# Reshaping a nanobody against a Cellulophaga PH domain-containing protein

Our target is a PH domain-containing protein from Cellulophaga, or possibly one domain of it: MRTFNLTESDTTILLKKDKAEIENWIENLEFINTELEYFTEIETKILKDNSINQLIQTLKRGNTLKLGILYRCESNMSKIRECDSMQCDTYYLNNHEKNRTSYLEHMKLCYQLKTKIYDNLLKFKVT

Our starting binder is a 113-residue nanobody: DVQLVESGGGLVQPGGSLRLSCAASESISSSYQMAWYRQGPGEQRELVAVIFSDGSIDYADSVKGRFTISRDNAKNMVYLLMSNLRPEDTAVYYCNRNAAKPWGQGTQVTVSS

Predicted structure:
Amino acid sequence: MRTFNLTESDTTILLKKDKAEIENWIENLEFINTELEYFTEIETKILKDNSINQLIQTLKRGNTLKLGILYRCESNMSKIRECDSMQCDTYYLNNHEKNRTSYLEHMKLCYQLKTKIYDNLLKFKVT
Amino acid sequence: DVQLVESGGGLVQPGGSLRLSCAASESISSSYQMAWYRQGPGEQRELVAVIFSDGSIDYADSVKGRFTISRDNAKNMVYLLMSNLRPEDTAVYYCNRNAAKPWGQGTQVTVSS
């Protein structure tokens, strides 16, 4: 849990909230890597569907690249405490909004894959 | 569980070269993406290089032209050839399949004169 000092500036509060959001996104994407390993096994052993395999590989790539970006962003946000200008603050705040849009688009694709996998599994009998 | 064991680190002078190795306990066929990460003192983990399932490769800007990732699926090995090493490359280097937890112990690379 993060707490804030009531005397902190609005900009400082926003940057701290953005850092916490990045940390949460990283945790979520790290778990999605684990889910994608499970989905790979399900496709290989049960579904045997090349179109699903290709979708899994596409999302593995996207997930890896987005994690790399977010790790770098988290590292750069430690440097914000040394940031002492409105231009510097604005840069980090605007970059975070871009990252949020990209993250949400990626998560939408991951949910669509998950739904597709569940729908296909419901068509199979398990012995 | 796949187990990944990194090796080949050491102390090297600036401008030197090292070849890191990653041995996998299970197949690392082309359907798996394989990557190298590094973490310097007090730093967050950084993606250094990745080979994707379609064979394409991506490098961090800081290492482009100096590092080469490769894989030998017959031997279940992934390599990172590091050339023209700089003090900034000092870190613990980790090999990973699909960036899934848990992370191994890694191999230390130290670049100093």
């Amino acid at each position: 849990m993060r707490t804030f000092n009531l005397t902190e500036s609005d900009t400082t509060i926003l940057l701290k909230k953005d850092k916490a959001e990045i940390e949460n996104w990283i945790e979520n994407l790290e778990f999605i890597n684990t889910e994608l390993e499970y989905f790979t096994e399900i496709e290989t052993k049960i579904l045997k569907d090349n179109s699903i395999n290709q979708l899994i590989q596409t999302l593995k790539r996207g997930n890896t690249l987005k994690l790399g970006i977010l790790y770098r962003c988290e590292s750069n946000m430690s440097k914000i405490r040394e940031c002492d200008s409105m231009q510097c603050d604005t840069y980090y705040l605007n970059n975070h909004e871009k990252n949020r849009t990209s993250y949400l688009e990626h998560m939408k694709l991951c949910y669509q894959l998950k739904t597709k996998i569940y729908d296909n599994l419901l068509k199979f009998k398990v012995t | 569980d796949v187990q990944l064991v990194e090796s080949g680190g050491g102390l090297v002078q600036p401008g030197g070269s090292l070849r890191l190795s990653c041995a996998a306990s299970e197949s690392i066929s082309s359907s798996y993406q394989m990557a190298w990460y590094r973490q310097g003192p007090g730093e967050q983990r950084e993606l250094v290089a990745v080979i994707f399932s379609d064979g394409s490769i991506d490098y961090a800007d800081s290492v482009k032209g100096r590092f080469t990732i490769s894989r030998d699926n017959a031997k279940n090995m992934v390599y990172l050839l590091m050339s023209n090493l700089r003090p900034e490359d000092t870190a613990v280097y980790y090999c990973n399949r699909n960036a899934a937890k848990p992370w191994g112990q890694g191999t230390q690379v130290t670049v100093s004169s």

The site is a helical surface. On the target, E30, E37 and E41 form an acidic stretch around N33, while a second stretch runs from Q57, K60 and R61 through T64 and L65 to Y71. Numbering is sequential along each chain and follows no antibody scheme.

All structures and effects here are computed, not measured by experiment. We compare each step with the template, the best design so far, and keep its changes only if they improve on it.

## 1. S53Q/D54W

We begin in CDR2, where S53 hydrogen-bonds to target Q57 and D54 forms a salt bridge with target R61. Here we examine S53Q/D54W, and predicted binding is diminished. The variant has no reliable pose, but tryptophan cannot supply aspartate's charge, which may be part of the cost.

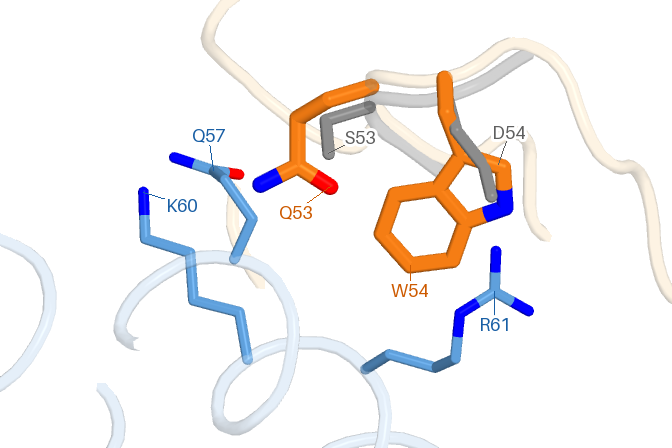
S53Q/D54W near target Q57, K60 and R61, with old side chains gray, new ones orange and target residues blue. The close-ups each come from a single predicted structure, whose polar contacts are dashed; some don't hold up in repeat predictions, and the text doesn't count them.

## 2. Y32F/Q33S/F52R

In CDR1, Y32 grazes target E37 and E41, while Q33 rests on target K60 and hydrogen-bonds to T64. In CDR2, F52 lies across target R61, T64 and L65. We try Y32F/Q33S/F52R, and binding drops, per the model. The new contacts are uncertain, though exchanging an aromatic ring for a positive charge beside target R61 looks unfavorable.

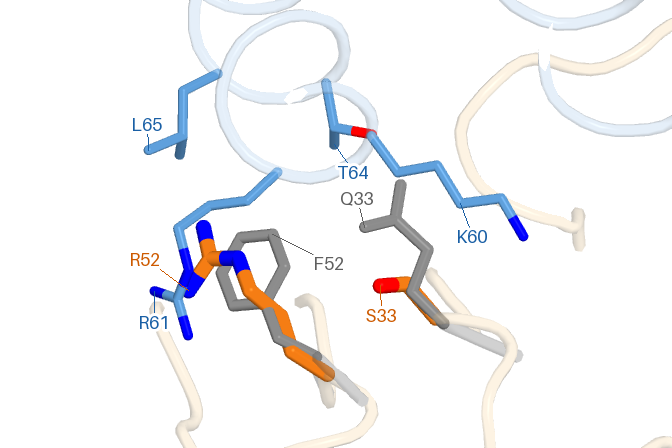
Q33S and F52R beside target K60, R61, T64 and L65.

## 3. A99G

In CDR3, A99 hydrogen-bonds through its backbone to target N33. When we assess A99G, the variant is predicted to bind more strongly than the template. The backbone bond persists, so the contacts do not explain the gain. Perhaps glycine lets the loop settle more comfortably. A99G enters the template.

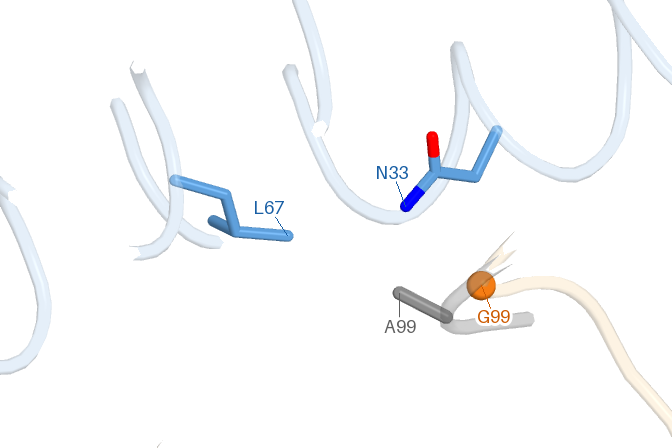
A99G with target N33 and L67.

## 4. Y32N/D54A

Binder Y32 brushes target E37, and binder D54 pairs with target R61. We flag Y32N/D54A as probably far looser than the template, by prediction. Alanine cannot make that salt bridge, although losing the tyrosine ring may also matter.

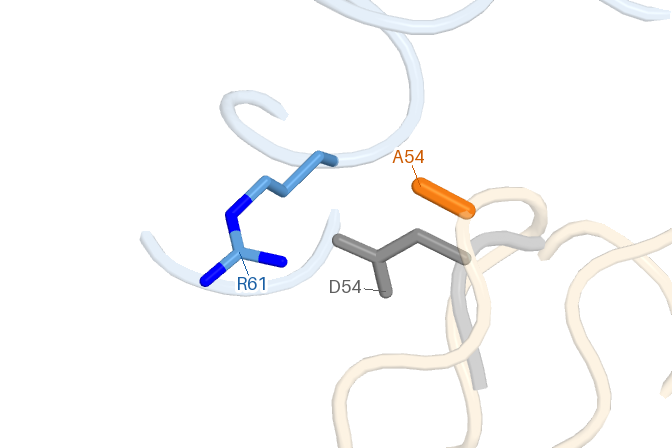
D54A opposite target R61.

## 5. S53L

Binder S53 offers a hydrogen bond to target Q57. Swap in S53L, and we end up with a weaker predicted binder. No dependable pose emerges, but leucine may be too bulky for the space serine occupies.

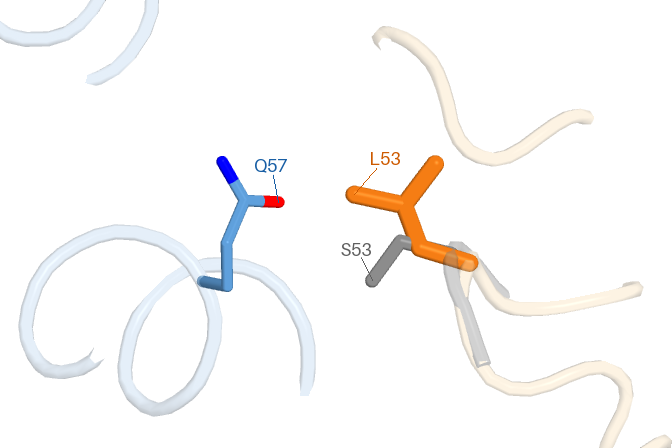
S53L next to target Q57.

## 6. A100Q

In CDR3, A100 sits against target N33. Computationally, the binder carrying A100Q compares very unfavorably with the template. It cannot be placed with confidence, and one possibility is that this loop, as it stands, has no room for the longer side chain.

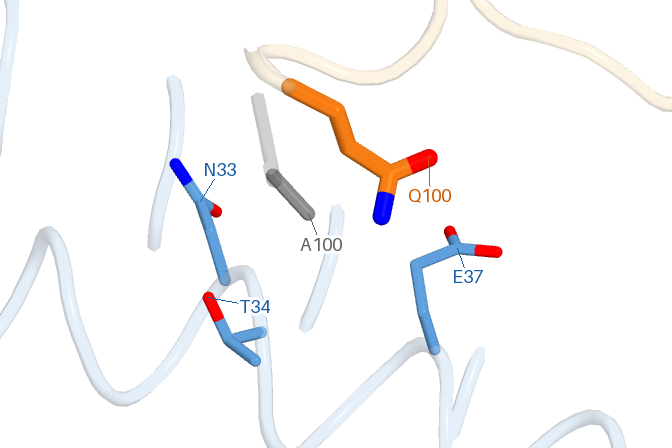
A100Q near target N33, T34 and E37.

## 7. Y32S/Q33R

Binder Y32 skims target E37, while binder Q33 contacts target K60 and T64. Here we examine Y32S/Q33R, and modelled binding is greatly diminished. Arginine would bring a long, positive side chain close to target K60, a plausible penalty that we cannot separate from the effect of Y32S.

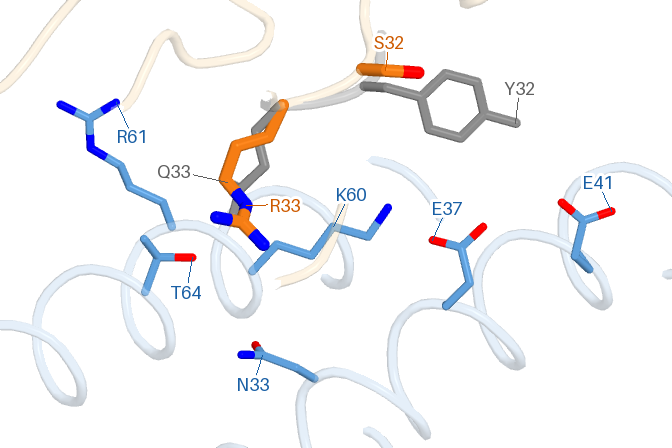
Y32S/Q33R among target E37, E41, K60 and T64.

## 8. D58M/N98T/G99Y

In CDR2, D58 leans on target L65. In CDR3, N98 hydrogen-bonds to target E37 and touches K60, while the G99 backbone bonds to target N33. We try D58M/N98T/G99Y, and computed binding falls sharply. Threonine may not reach as asparagine does, and tyrosine may crowd the loop, but we have no trustworthy pose to check.

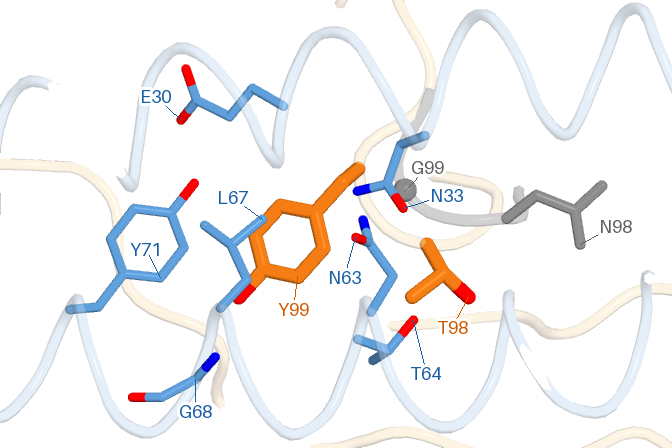
N98T and G99Y near target N33, T64, L67 and Y71.

## 9. Y32K/S53L

Binder Y32 lies at the fringe of target E37, and binder S53 bonds to target Q57. Assessed against the template, Y32K/S53L is predicted to bind far less strongly. S53L alone costs less, which suggests that lysine at 32 adds to the damage despite the acidic residues nearby.

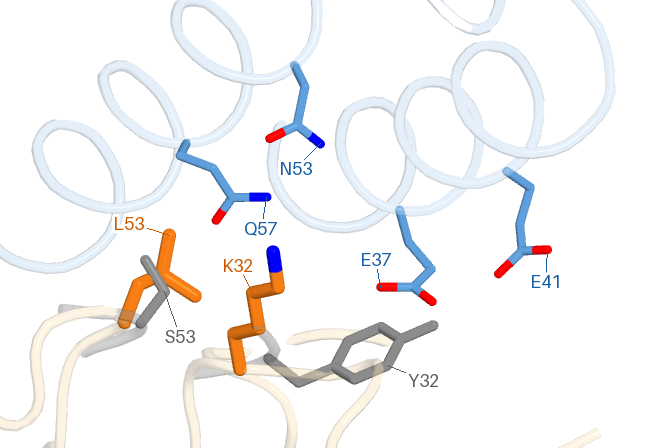
Y32K/S53L with target E37, E41 and Q57.

## 10. F52G/D58E/R97T

Binder F52 covers target R61, T64 and L65, binder D58 also meets L65, and R97 in CDR3 forms a salt bridge with target E37. The prediction flags F52G/D58E/R97T as probably much looser than the template. Removing an aromatic surface and a charge pair together is a likely cause, with each change's share unknown.

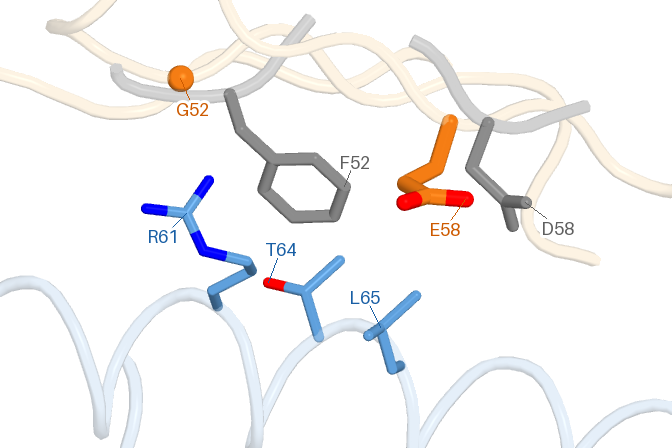
F52G and D58E facing target R61, T64 and L65.

## 11. D54E

We return to binder D54 and its salt bridge with target R61. Swap in D54E, and the expected result is a weaker binder. Glutamate keeps the charge and adds just one methylene, so this position seems to care about reach and geometry.

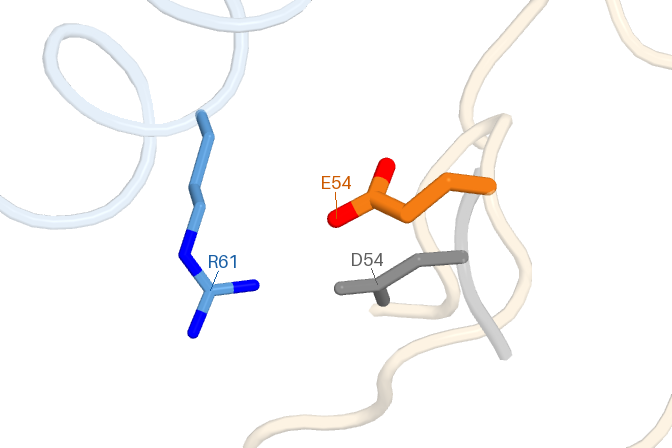
D54E beside target R61.

## 12. Q33T/G99L

Binder Q33 engages target K60 and T64, and the backbone of binder G99 bonds to target N33. Computationally, Q33T/G99L fares far worse than the template. A leucine penalty would fit the preference for glycine over alanine at 99, though threonine at 33 may contribute.

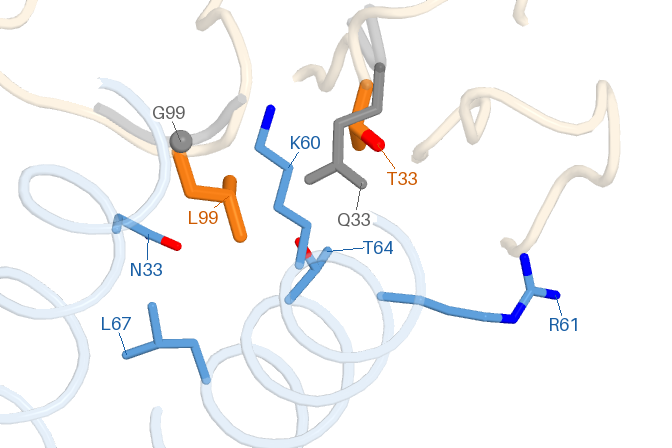
Q33T/G99L near target N33, K60, T64 and L67.

## 13. Y32F/D54N

Binder Y32 has only a glancing contact with target E37, while binder D54 pairs with target R61. Here we examine Y32F/D54N, and predicted binding is severely reduced. Both changes roughly preserve shape, which points to the missing charge, the missing hydroxyl, or both.

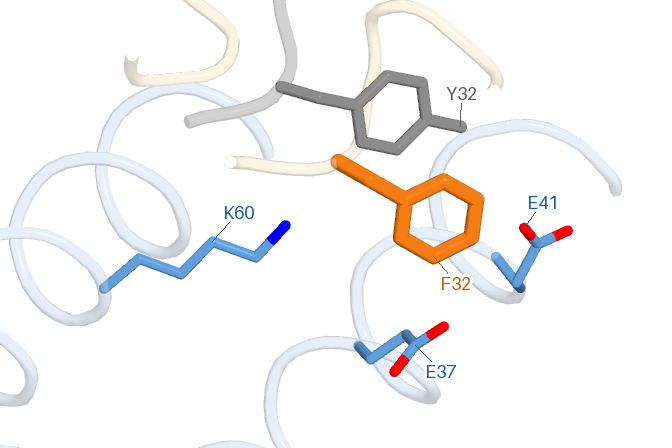
Y32F with target E37, E41 and K60.

## 14. K101S

In CDR3, K101 only just reaches target T34. We try K101S, and binding drops in the model. So faint a contact does not explain the loss. Possibly lysine's charge helps at a distance, near the target's acidic stretch.

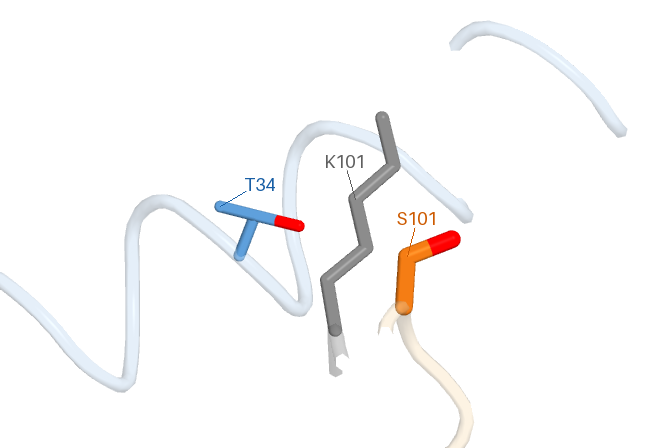
K101S beside target T34.

## 15. A100Q/K101R

Binder A100 rests on target N33, and binder K101 grazes target T34. When we assess A100Q/K101R, it is predicted to bind far more strongly than the template.

The pose shifts. Q100 lies against target E30 and hydrogen-bonds to its backbone. R101 forms salt bridges with target E23, E30 and E74 and packs against I26, E30 and Y71. Elsewhere, binder S31 gains hydrogen bonds to target E37 and K60, while framework Q44 lets go of target E74.

Since A100Q alone does so poorly, arginine makes the difference in this pairing, probably because its broad guanidinium group suits the clustered carboxylates. Whether glutamine now helps is unknown. Both changes join the template.

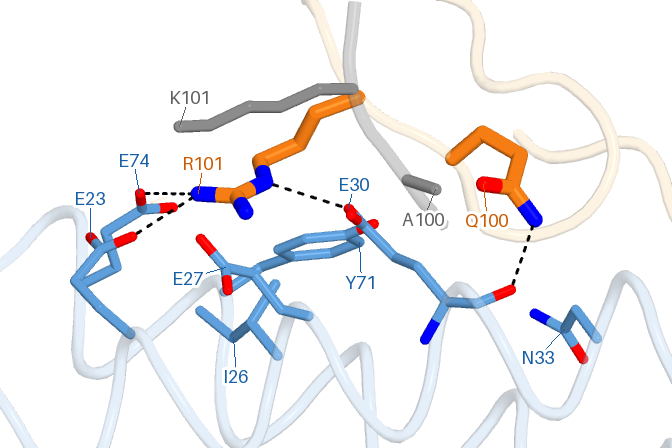
A100Q/K101R among target E23, I26, E30, N33, Y71 and E74.

## 16. S31A/R101G

In CDR1, S31 bonds to target E37 and K60, while binder R101 engages target E23, I26, E30, Y71 and E74. We flag S31A/R101G as probably far looser than the template, by computation. Stripping away arginine's charge and packing is the likeliest explanation, but the serine hydroxyl goes too.

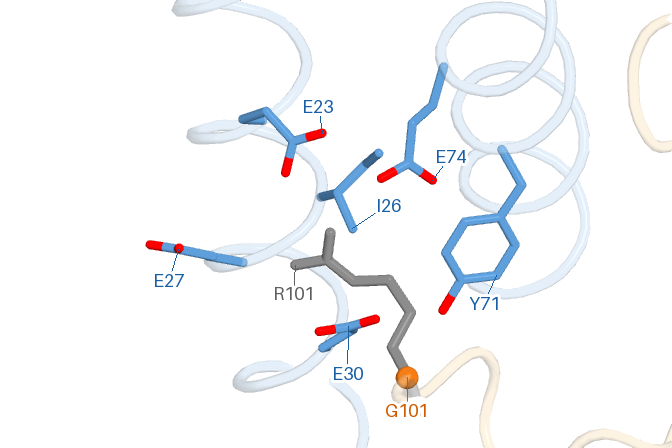
R101G near target E23, I26, E30, Y71 and E74.

## 17. S31K/Q33N/S53T

Binder S31 hydrogen-bonds to target E37 and, through its backbone, to K60. Binder Q33 now merely brushes target N33, E37, K60 and T64, and binder S53 bonds to target Q57 and K60. Swap in S31K/Q33N/S53T, and we get a stronger predicted binder.

K31 forms a salt bridge with target E41 and keeps the backbone bond. Binder N33 hydrogen-bonds to target T64 and the K60 backbone, and T53 retains the bond to target Q57. Nearby, binder N98 regains a hydrogen bond to target E37, while G99 loses its bond to target N33. The new charge pair and a better-seated amide could each help, and all three changes go forward together.

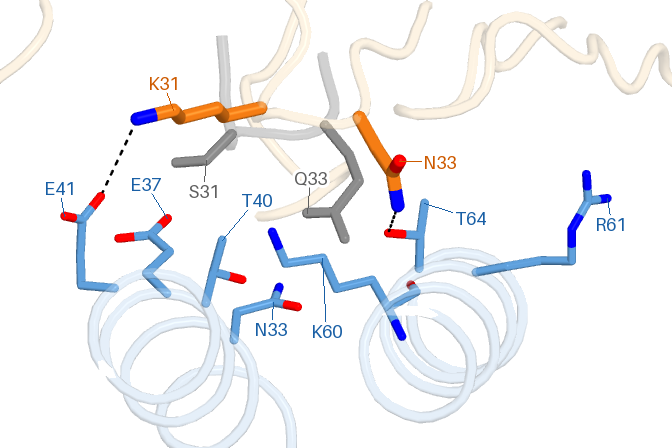
S31K and Q33N with target E37, E41, K60 and T64.

## 18. T53V

Binder T53 hydrogen-bonds to target Q57. Computationally, the binder carrying T53V binds comparably to the template. Valine, similar in shape but without a hydroxyl, only skims target Q57 and K60. The hydrogen bond thus seems dispensable here, in keeping with size being leucine's earlier problem. The template keeps T53.

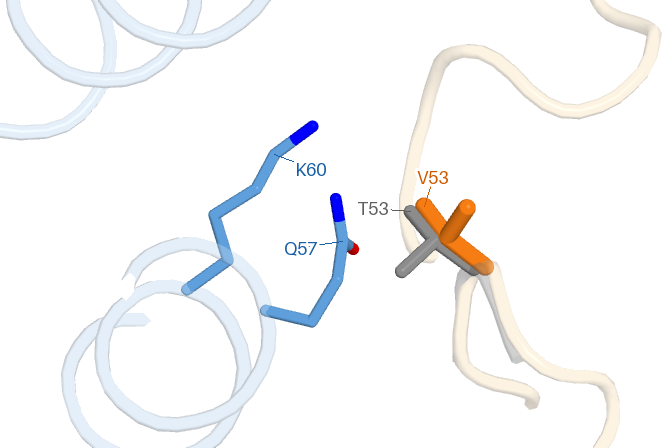
T53V next to target Q57 and K60.

## 19. D54Q/G99V/R101Y

Binder D54 pairs with target R61, and binder G99 lightly touches target T64, L67 and Y71. Binder R101 now forms a salt bridge with target E30 and lies against Y71. Here we examine D54Q/G99V/R101Y, and predicted binding is greatly diminished. No clear pose results, plausibly because charge pairing is lost in both CDR2 and CDR3 while valine crowds position 99.

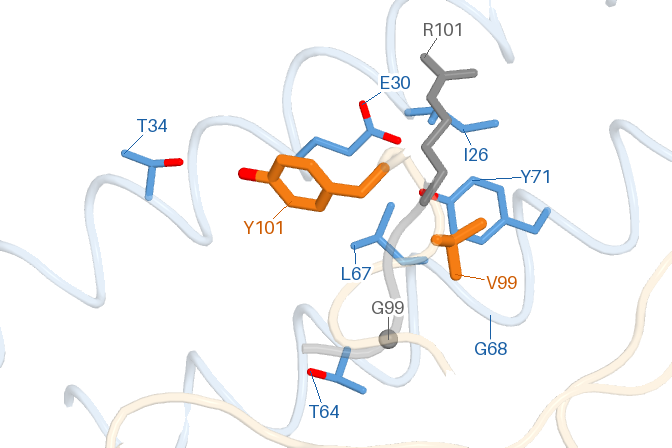
G99V and R101Y among target E30, T64, L67 and Y71.

## What this target asks of a binder

The best design comes from step 17. It carries S31K/Q33N/S53T/A99G/A100Q/K101R, has a confidently modelled interface, and is predicted to bind far better than the start.

Its sequence is: DVQLVESGGGLVQPGGSLRLSCAASESISSKYNMAWYRQGPGEQRELVAVIFTDGSIDYADSVKGRFTISRDNAKNMVYLLMSNLRPEDTAVYYCNRNGQRPWGQGTQVTVSS

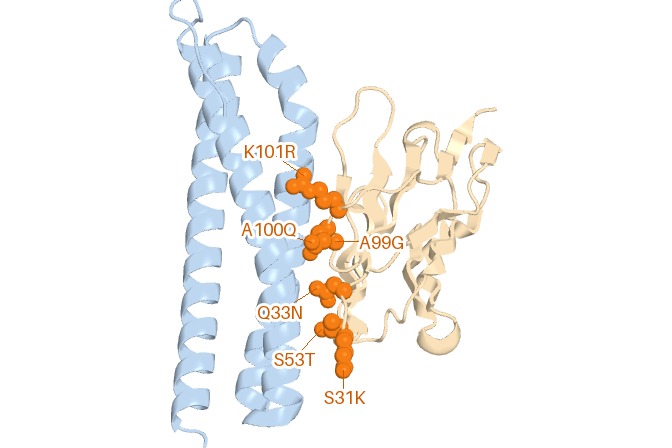
The whole final complex, with the target pale blue, the binder pale orange and side chains that differ from the start as orange spheres.

The predictions favor well-placed opposite charges. The clearest cases are arginine at binder 101, accompanied by Q100 and facing target E30 and Y71, and aspartate at 54, facing target R61. Lysine at 31, reaching target E41, and asparagine at 33, bonding to target K60 and T64, are supported only as part of a group.

They also favor glycine at 99 and a compact side chain at 53, polar or not. Binder Y32 against target E37, F52 across target R61 and L65, and N98 bonding to target E37 look worth keeping, although none is tested alone. Framework Y37 and W103, never varied, add aromatic packing against target Y71.

What the predictions discourage is bulk at 53 or 99, a longer or uncharged side chain at 54, loss of the positive charge at 101, and glutamine at 100 without arginine beside it.